# Substitutions in a minibinder against a Fusobacterium PBECR4 domain-containing protein

Target sequence: MSYKIQETFEWFEQFNKIDIKIKGETKEFNIELENKNLPHLLGLQYINSTKNDVVMLKGRRLYNYIKFNKLSDEEILEKIKNNSPSMEESVKSRIETFQEFMENIEKSYILEKTYLNTTIKSNYLIVQSKGEEFLHLGVKQNQIASFDIIPKKDSWLETYFSRDDIKYF

Starting minibinder, 66 residues: MSPPRLIRPPPEDLRIPSSISRAELGRRYRLRGWYRVVDEDGTRYIVEAWKDRETREAKLFVRRER

Modelled complex:
Amino acid sequence: MSYKIQETFEWFEQFNKIDIKIKGETKEFNIELENKNLPHLLGLQYINSTKNDVVMLKGRRLYNYIKFNKLSDEEILEKIKNNSPSMEESVKSRIETFQEFMENIEKSYILEKTYLNTTIKSNYLIVQSKGEEFLHLGVKQNQIASFDIIPKKDSWLETYFSRDDIKYF
Amino acid sequence: MSPPRLIRPPPEDLRIPSSISRAELGRRYRLRGWYRVVDEDGTRYIVEAWKDRETREAKLFVRRER
């Protein structure tokens, strides 16, 4: 049994409620990390059955469910295969790459989107390559109008995914 | 539509050297896509996504537009 998801949870817990700063040349992103946000970044919401789950497991409840039951990678991926099979490979990729991606965040390529009508709601993309894929971390940043205030938290990690192209910019 | 704005350029280890010829680039790599970006100074670039035919690694080739 493999426990990469559990190891990733344990690693991420050290940052719970801690602000991180990601710097570009002309912008910086101040992000408060919370444990409840990790399952979505890894695609773990795809364990949910679309047929029978009136209260979908998400956020803190999904986090606690996975952690408290000490689910293995195989157990989680089997649930995904049964309930959202088209997402299985994407989730595998996210699980395998997320920790290293975050540990190397300062070596990332960063873009600001200019499209209004995209399927990706983040206004910034942080990009790395690994193997055959480009790994994408979607970040949303709100506009701050006041020059007298240095915000503590202005950005959110919204989504994490891989693609073999970058054409949708 | 305005091109995306460059916030932080790709590091060297993600890039194919700019000295490579177009013929060699096409021979060694397969084009996956490309897009325009604009840096802070208004300089325009084309960022091309390529896959190494041998290693399968995804790399970027950055060239100035015009």
């Amino acid at each position: 049994m493999s426990y990469k998801i559990q190891e990733t949870f344990e690693w991420f817990e050290q940052f719970n409620k801690i602000d991180i700063k990601i710097k570009g040349e002309t912008k910086e992103f101040n992000i408060e990390l919370e444990n409840k946000n990790l399952p979505h970044l890894l695609g773990l919401q795809y364990i949910n059955s679309t047929k029978n789950d009136v209260v979908m497991l998400k956020g803190r409840r999904l986090y606690n469910y996975i952690k408290f039951n000490k689910l293995s990678d195989e157990e989680i991926l089997e649930k995904i295969k049964n309930n959202s099979p088209s997402m299985e490979e994407s989730v595998k990729s996210r699980i395998e790459t997320f920790q290293e991606f975050m540990e190397n965040i300062e070596k990332s390529y960063i873009l600001e989107k200019t499209y209004l009508n995209t399927t990706i709601k983040s206004n910034y993309l942080i990009v790395q390559s690994k193997g055959e894929e480009f790994l994408h971390l979607g970040v949303k940043q709100n506009q701050i109008a006041s020059f007298d205030i240095i915000p503590k938290k202005d950005s959110w990690l919204e989504t994490y995914f891989s693609r073999d192209d970058i054409k949708y910019f | 539509m305005s091109p995306p704005r460059l916030i932080r350029p790709p590091p060297e280890d993600l890039r194919i050297p700019s000295s490579i010829s177009r013929a060699e680039l096409g021979r060694r790599y397969r084009l996956r896509g490309w897009y325009r970006v604009v840096d802070e100074d208004g300089t325009r670039y084309i960022v091309e996504a390529w896959k190494d035919r041998e290693t399968r690694e995804a790399k970027l080739f950055v060239r100035r537009e015009r």

The site on this PBECR4 domain-containing protein is built from strands and their flanking loops. The binder's first strand pairs with the backbone of target Ile110 and Glu112. Its other strands cover a largely hydrophobic patch of target Tyr109, Leu111, Phe134 and Ile166, and binder arginines meet the acidic target residues Glu106, Glu132 and Asp164.

All structures and binding outcomes here are computed, not measured in the laboratory. Each step makes substitutions in the working design, the best binder so far, and is compared with it.

## Step 1. Leucine 6 to arginine

On this prediction, changing leucine 6 to arginine would make binding much weaker. Leu6, in the first strand, rests against target Tyr109, whereas the variant cannot be placed reliably on the target. A charged, flexible side chain is probably a poor replacement in this nonpolar contact. The starting sequence remains the working design.

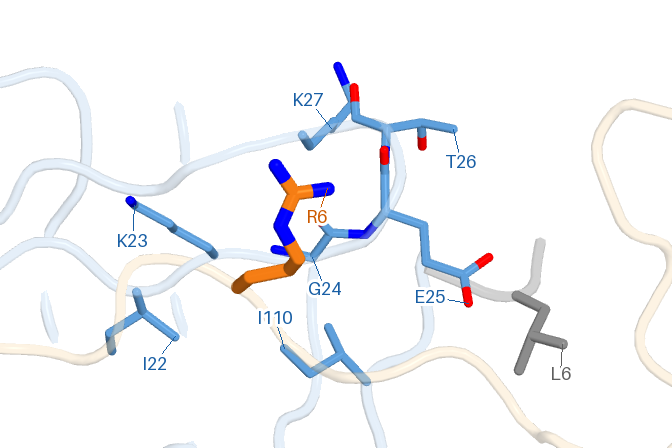
Leucine 6 (gray) to arginine (orange), with the variant laid onto the earlier pose near target Lys23, Glu25 and Ile110 (blue). The close-ups each come from a single predicted structure, whose polar contacts are dashed; the text goes by what most predictions agree on, which may be fewer bonds.

## Step 2. Glutamate 57 to alanine

Our model suggests that changing glutamate 57 to alanine enhances recognition of the target. Either residue at this fourth-strand position only grazes target Gly131. Neighbouring Ala58 gains contact with target Glu133, while Pro11 and Ala49 lose theirs with target Lys107 and Ile166, respectively. These changes do not clearly explain the gain. Ala57 is carried forward.

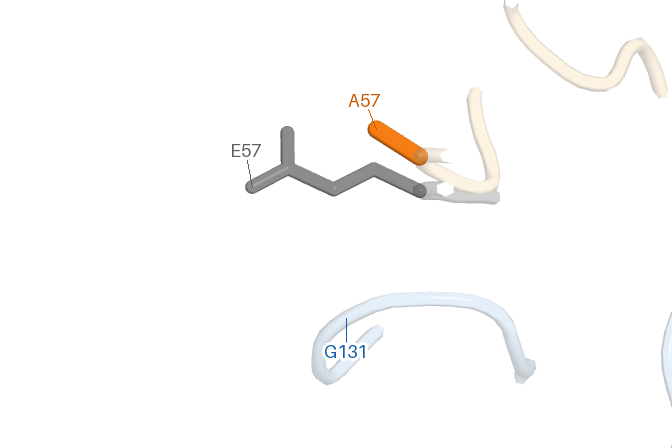
Glutamate 57 to alanine, beside target Gly131.

## Step 3. Positions 3, 7, 40 and 57

With proline 3 to aspartate, isoleucine 7 to valine, glutamate 40 to lysine and alanine 57 back to glutamate, predicted affinity for the target increases. Asp3 keeps the backbone hydrogen bond to target Thr114. Val7, β-branched and suited to a strand like isoleucine, preserves packing with target Ile110, Leu111, Glu112 and Tyr124 and adds backbone pairing with target Glu25. In a loop, Lys40 reaches target Thr26 where glutamate had no stable partner, and Glu57 stays peripheral. No substitution can be credited alone, and all four enter the working design.

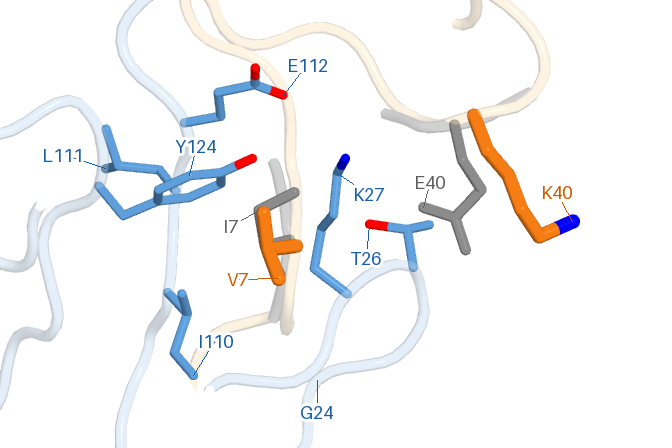
Isoleucine 7 to valine and glutamate 40 to lysine, with target Thr26, Ile110, Leu111, Glu112 and Tyr124.

## Step 4. Positions 8, 10, 49 and 60

The predicted binding outcome for arginine 8 to leucine, proline 10 to arginine, alanine 49 to glycine and leucine 60 to isoleucine is a large loss against the working design. In the first strand, Arg8 forms a salt bridge with target Glu106 and hydrogen bonds to the backbone of target Lys23, Ile105, Glu106 and Ser108. Leucine offers only packing, against target Gly24 and Ile110.

Arg10 gives up the proline's contact with target Tyr109, and Gly49 scarcely reaches target Phe134 and Ile166. Ile60 touches more of the target, but the binder shifts overall. The individual effects cannot be separated here, and the set is discarded.

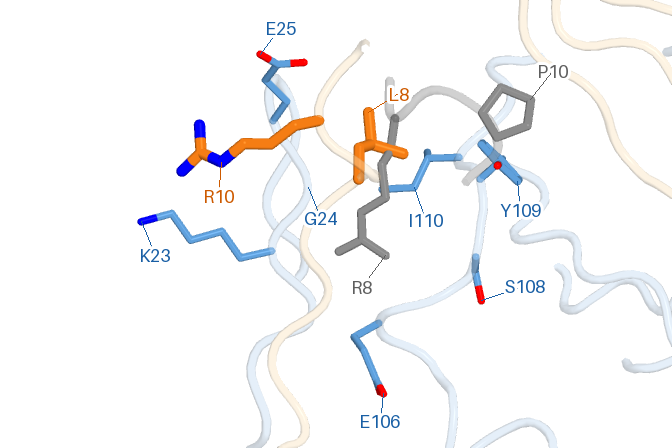
Arginine 8 to leucine and proline 10 to arginine, with target Gly24, Glu106, Tyr109 and Ile110.

## Step 5. Positions 14, 35, 57 and 60

According to the structural model, combining leucine 14 to arginine, tyrosine 35 to glutamine, glutamate 57 to leucine and leucine 60 to alanine sharply decreases binding. In the working design, Tyr35 in the second strand hydrogen bonds to target Tyr109 and lies against target Leu111, Ile166 and Tyr168. Leu60 covers target Tyr109 and Phe134, and Leu14 meets target Gln128 and Ser129. The variant has no dependable bound arrangement, plausibly because so much nonpolar surface is removed at once. It is not kept.

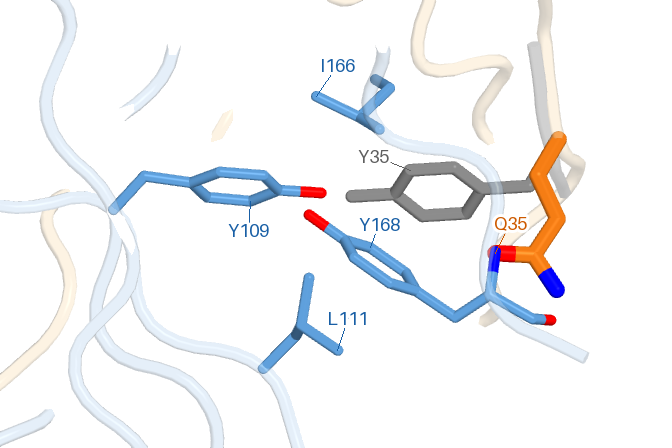
Tyrosine 35 to glutamine, with the variant laid onto the earlier pose beside target Tyr109, Leu111, Ile166 and Tyr168.

## Step 6. Positions 5, 8, 47 and 49

The mutant carrying arginine 5 to lysine, arginine 8 to leucine, valine 47 to phenylalanine and alanine 49 to methionine is expected to bind far less avidly than the working design. Its placement is uncertain. Lys5 conserves charge, but Leu8 cannot reproduce the polar network around target Glu106. In the third strand, Phe47 and Met49 add bulk where small residues face target Tyr109, Phe134 and Ile166. Lost hydrogen bonds and crowding may both contribute, and the working design stands.

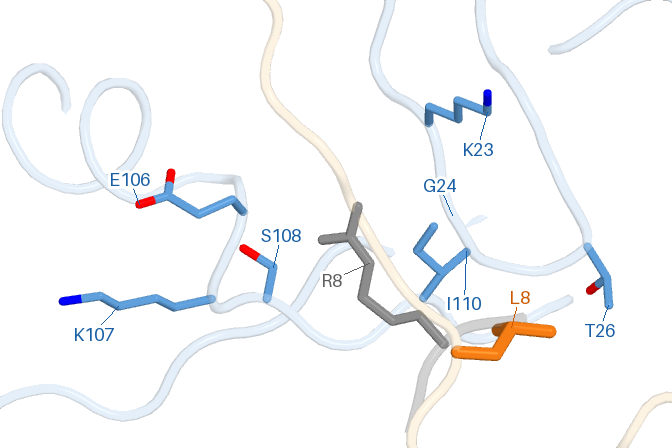
Arginine 8 to leucine, with target Lys23, Glu106, Ser108 and Ile110.

## Step 7. Arginine 5 to serine

On this prediction, changing arginine 5 to serine would greatly weaken binding. Arg5 pairs with the backbone of target Glu112 and leans on target Thr114. With serine the binder shifts, leaving this residue in marginal contact with target Lys23 and Glu106, and Val7 loses its pairing with target Ile110. The long arginine side chain may help hold the strand in register, and it is retained.

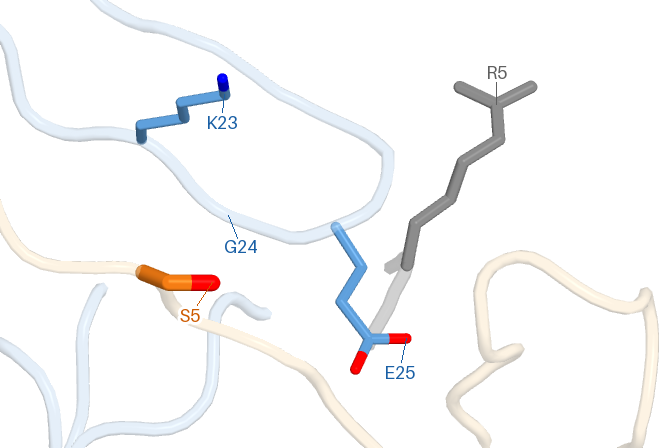
Arginine 5 to serine, with the old binder laid onto the new pose near target Lys23, Gly24 and Glu25.

## Step 8. Alanine 58 to tyrosine

Our model suggests that changing alanine 58 to tyrosine severely hinders recognition of the target. Ala58, in the fourth strand, makes backbone hydrogen bonds with target Ser129 and Gly131 and nestles against target Glu132, Glu133 and Phe134. No convincing complex emerges with tyrosine. Such a close backbone approach probably leaves no room for an aromatic ring, and Ala58 stays.

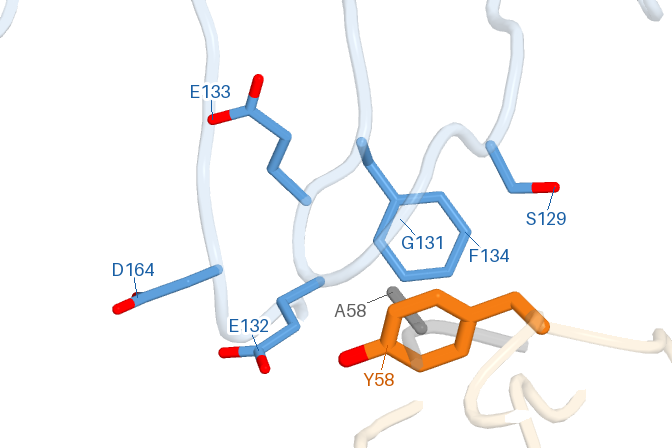
Alanine 58 to tyrosine, with target Ser129, Gly131, Glu132, Glu133 and Phe134.

## Step 9. Positions 6, 8, 14 and 35

With leucine 6 to tyrosine, arginine 8 to lysine, leucine 14 to arginine and tyrosine 35 to threonine, computed affinity decreases. The binder moves, bringing Tyr6 against target Lys21 and Arg14 against target Lys107 and Tyr109. Thr35 touches target Leu111 and Phe169 but lacks the hydrogen bond to target Tyr109. Lys8 holds no lasting contact, which hints that charge alone cannot replace arginine, although the accompanying changes confound that reading. None is carried forward.

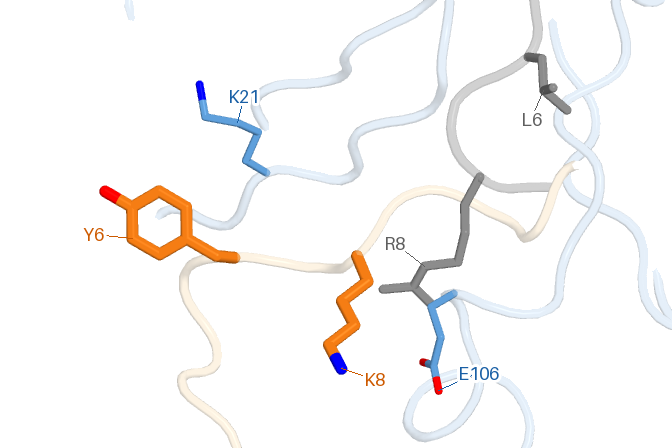
Arginine 8 to lysine and leucine 6 to tyrosine, with the old binder laid onto the new pose near target Lys21 and Glu106.

## Step 10. Proline 9 to asparagine

Relative to the working design, the modelled binding outcome for proline 9 to asparagine is a large loss. Pro9 follows the first strand and contacts target Glu25. Asn9 instead hydrogen bonds to the backbone of target Ile110, but the binder is displaced, and Asp3 and Arg5 lose their bonds to target Thr114 and Glu112. Proline's rigidity may keep the preceding strand aligned. Pro9 is retained.

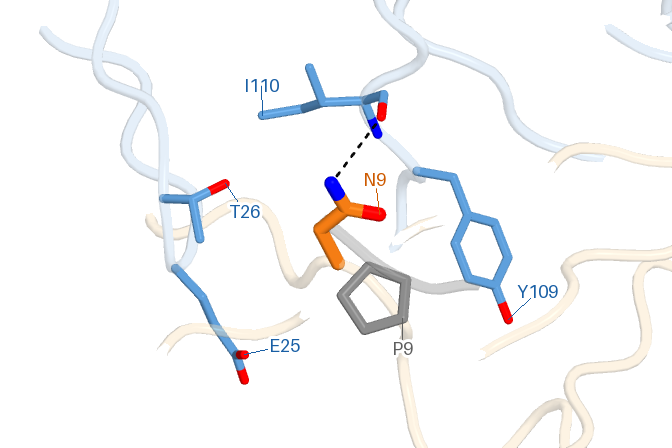
Proline 9 to asparagine, with target Glu25, Thr26, Tyr109 and Ile110.

## Step 11. Leucine 60 to phenylalanine

According to the structural model, changing leucine 60 to phenylalanine greatly decreases binding. This fourth-strand residue still meets target Tyr109 and Phe134, and now also target Ser129. Elsewhere, Asp3 and Arg5 lose contact with target Thr114, and Val7 with target Glu112. In this working design, the larger ring may fit only at the expense of the binder's N-terminal contacts. Leu60 stays.

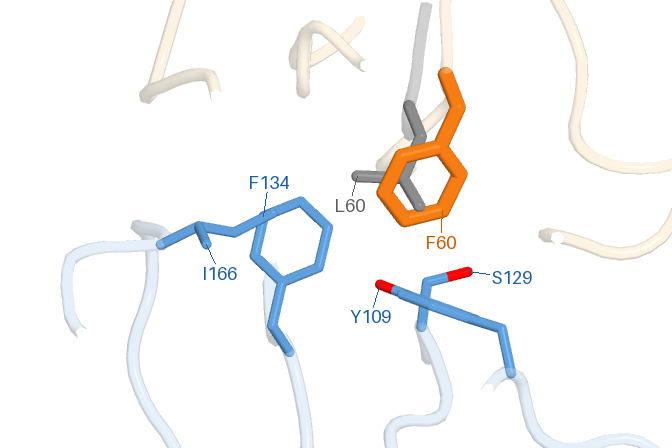
Leucine 60 to phenylalanine, with target Tyr109, Ser129, Phe134 and Ile166.

## Step 12. Arginine 8 to asparagine

The arginine 8 to asparagine mutant is predicted to bind much less avidly than the working design. Asn8 hydrogen bonds to the backbone of target Ser108 and Ile110, but the bonds to target Lys23 and Ile105 and the salt bridge with target Glu106 disappear. A short, neutral amide appears to lack the reach and charge this site favors. Arg8 is kept.

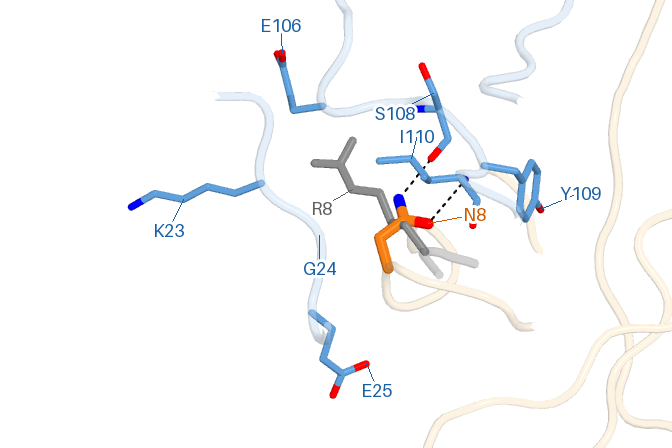
Arginine 8 to asparagine, with target Lys23, Glu106, Ser108 and Ile110.

## Step 13. Alanine 49 to glycine

On this prediction, changing alanine 49 to glycine would make binding stronger. Removing the methyl group leaves little direct contact with target Phe134 and Ile166. However, Arg32 gains backbone pairing with target Ile166, and Asp13 forms a salt bridge with target Lys107. Arg8 gains contact with target Gly24 while losing its bond to the backbone of target Glu106.

The extra room may let the binder settle more favorably, though the Arg32 pairing also appears in poorer variants and cannot be the whole explanation. Gly49 joins the working design, and its result suggests that the loss in step 4 involves the other substitutions.

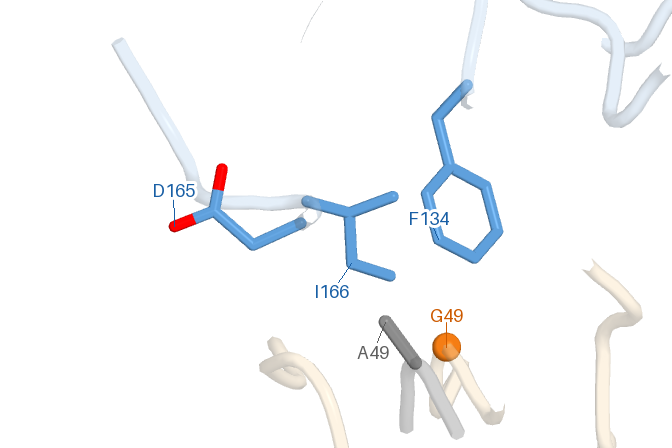
Alanine 49 to glycine, with target Phe134, Asp165 and Ile166.

## Step 14. Arginine 5 to asparagine

Our model suggests that changing arginine 5 to asparagine strongly hinders recognition of the target. Arg5 now makes a salt bridge with target Glu112 in addition to its backbone pairing, and the variant finds no well-defined position. Like serine, asparagine is short and uncharged, so length, charge or both probably matter here. Arg5 remains.

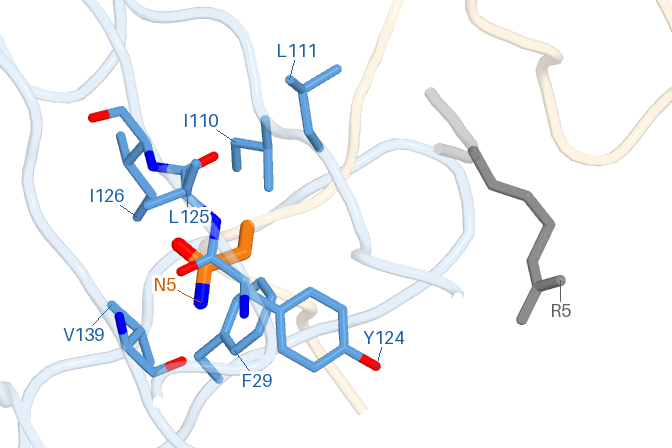
Arginine 5 to asparagine, with the variant laid onto the earlier pose and target Phe29, Ile110, Leu111 and Tyr124 drawn.

## Step 15. Proline 10 to threonine

The predicted affinity of the proline 10 to threonine variant decreases steeply. In the loop after the first strand, Pro10 lies against target Tyr109, whereas Thr10 merely brushes target Glu25. The binder shifts, and Met1, Ser2 and Asp3 lose their contacts with target Tyr115 and Thr114. Proline likely supplies both a rigid backbone and a ring suited to aromatic packing, and it is retained.

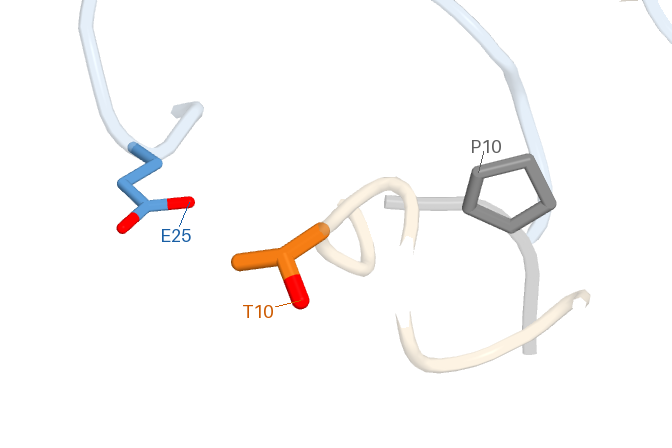
Proline 10 to threonine, with the old binder laid onto the new pose near target Glu25.

## Step 16. Arginine 8 to methionine

Against the working design, the computed binding outcome for arginine 8 to methionine is a large loss. Met8 only skims target Gly24, Glu25 and Ile110, and the arginine's polar network is gone. Pro11 and Asp13 also part from target Lys107. Methionine is long, but its side chain has neither charge nor hydrogen bond donors, so length alone seems insufficient. Arg8 stays.

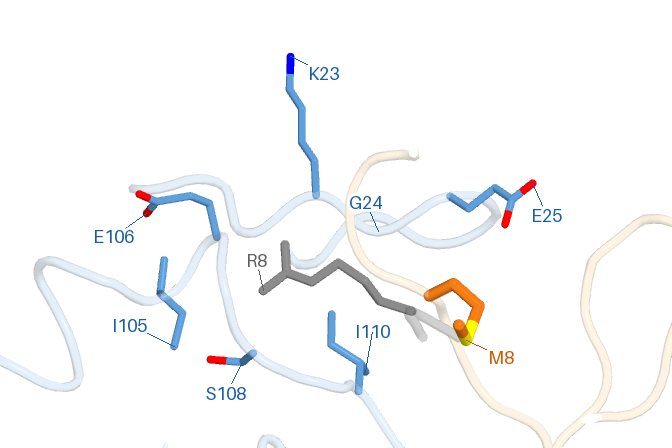
Arginine 8 to methionine, with target Lys23, Ile105, Glu106, Ser108 and Ile110.

## Step 17. Leucine 60 to phenylalanine

According to the structural model, changing leucine 60 to phenylalanine now leaves binding essentially unaffected. Phe60 keeps target Tyr109 and Phe134 and extends to target Val127, Gln128 and Ser129. Elsewhere contacts are traded: Pro4 and Val7 gain target Leu111 but lose target Tyr168 and Glu112, respectively. Only Gly49 distinguishes this variant from that of step 11. Because positions 49 and 60 both face target Phe134, glycine may free space for the ring. With no clear gain, Leu60 is retained.

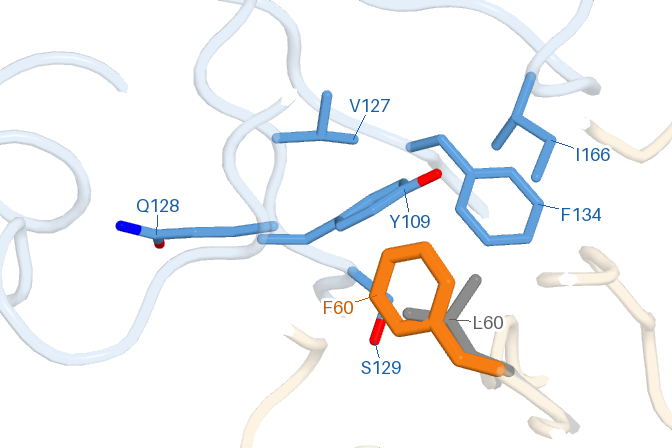
Leucine 60 to phenylalanine, with target Tyr109, Val127, Gln128, Ser129 and Phe134.

## Step 18. Positions 32, 35, 51 and 57

The mutant combining arginine 32 to glutamate, tyrosine 35 to alanine, lysine 51 to arginine and glutamate 57 to lysine is expected to bind far less avidly than the working design. Its bound geometry is unresolved. Glu32 puts a negative charge where arginine bridges to target Asp164, and Ala35 removes the ring that contacts target Leu111, Ile166, Lys167 and Tyr168. These seem likelier causes than the conservative change at Lys51, beside target Glu132, or the change at peripheral Glu57, but none is isolated. The variant is discarded.

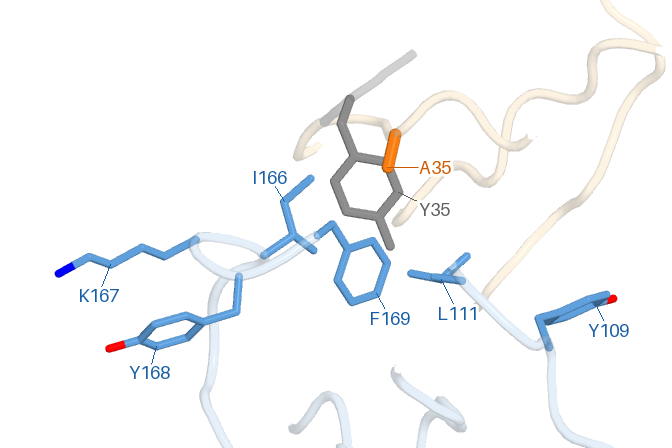
Tyrosine 35 to alanine, with target Tyr109, Leu111, Ile166, Lys167 and Tyr168.

## The final design and what the target favors

The best design is that of step 13: MSDPRLVRPPPEDLRIPSSISRAELGRRYRLRGWYRVVDKDGTRYIVEGWKDRETREAKLFVRRER

It differs from the start by proline 3 to aspartate, isoleucine 7 to valine, glutamate 40 to lysine and alanine 49 to glycine. Its predicted binding is far better, and its interface is modelled with confidence.

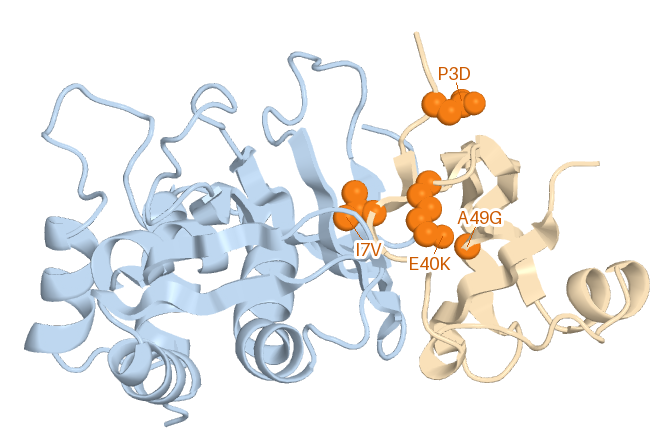
The final complex, with the target in pale blue, the binder in pale orange and side chains that differ from the start as orange spheres.

The predictions favor a binder strand paired with target Glu25, Ile110 and Glu112, with a β-branched hydrophobic residue at position 7 between two arginines. Arg5 engages target Glu112, and Arg8 reaches target Glu106 and the surrounding backbone. Pro9 and Pro10 appear to keep this strand aligned. Neutral replacements for either arginine, loss of either proline, and arginine in place of Leu6 are all strongly disfavored.

Over the hydrophobic patch, the predictions favor small residues where the chains approach closely, namely Gly49 and Ala58, with leucine at position 60. A large ring is disfavored at 58, and is tolerated at 60 only alongside Gly49. The favored design also keeps the aromatic Tyr35 against target Tyr109 and Ile166, and basic Arg32, Lys51 and Arg56 facing target Asp164 and Glu132, although support for these comes from modelled contacts and, except for Arg56, combined substitutions.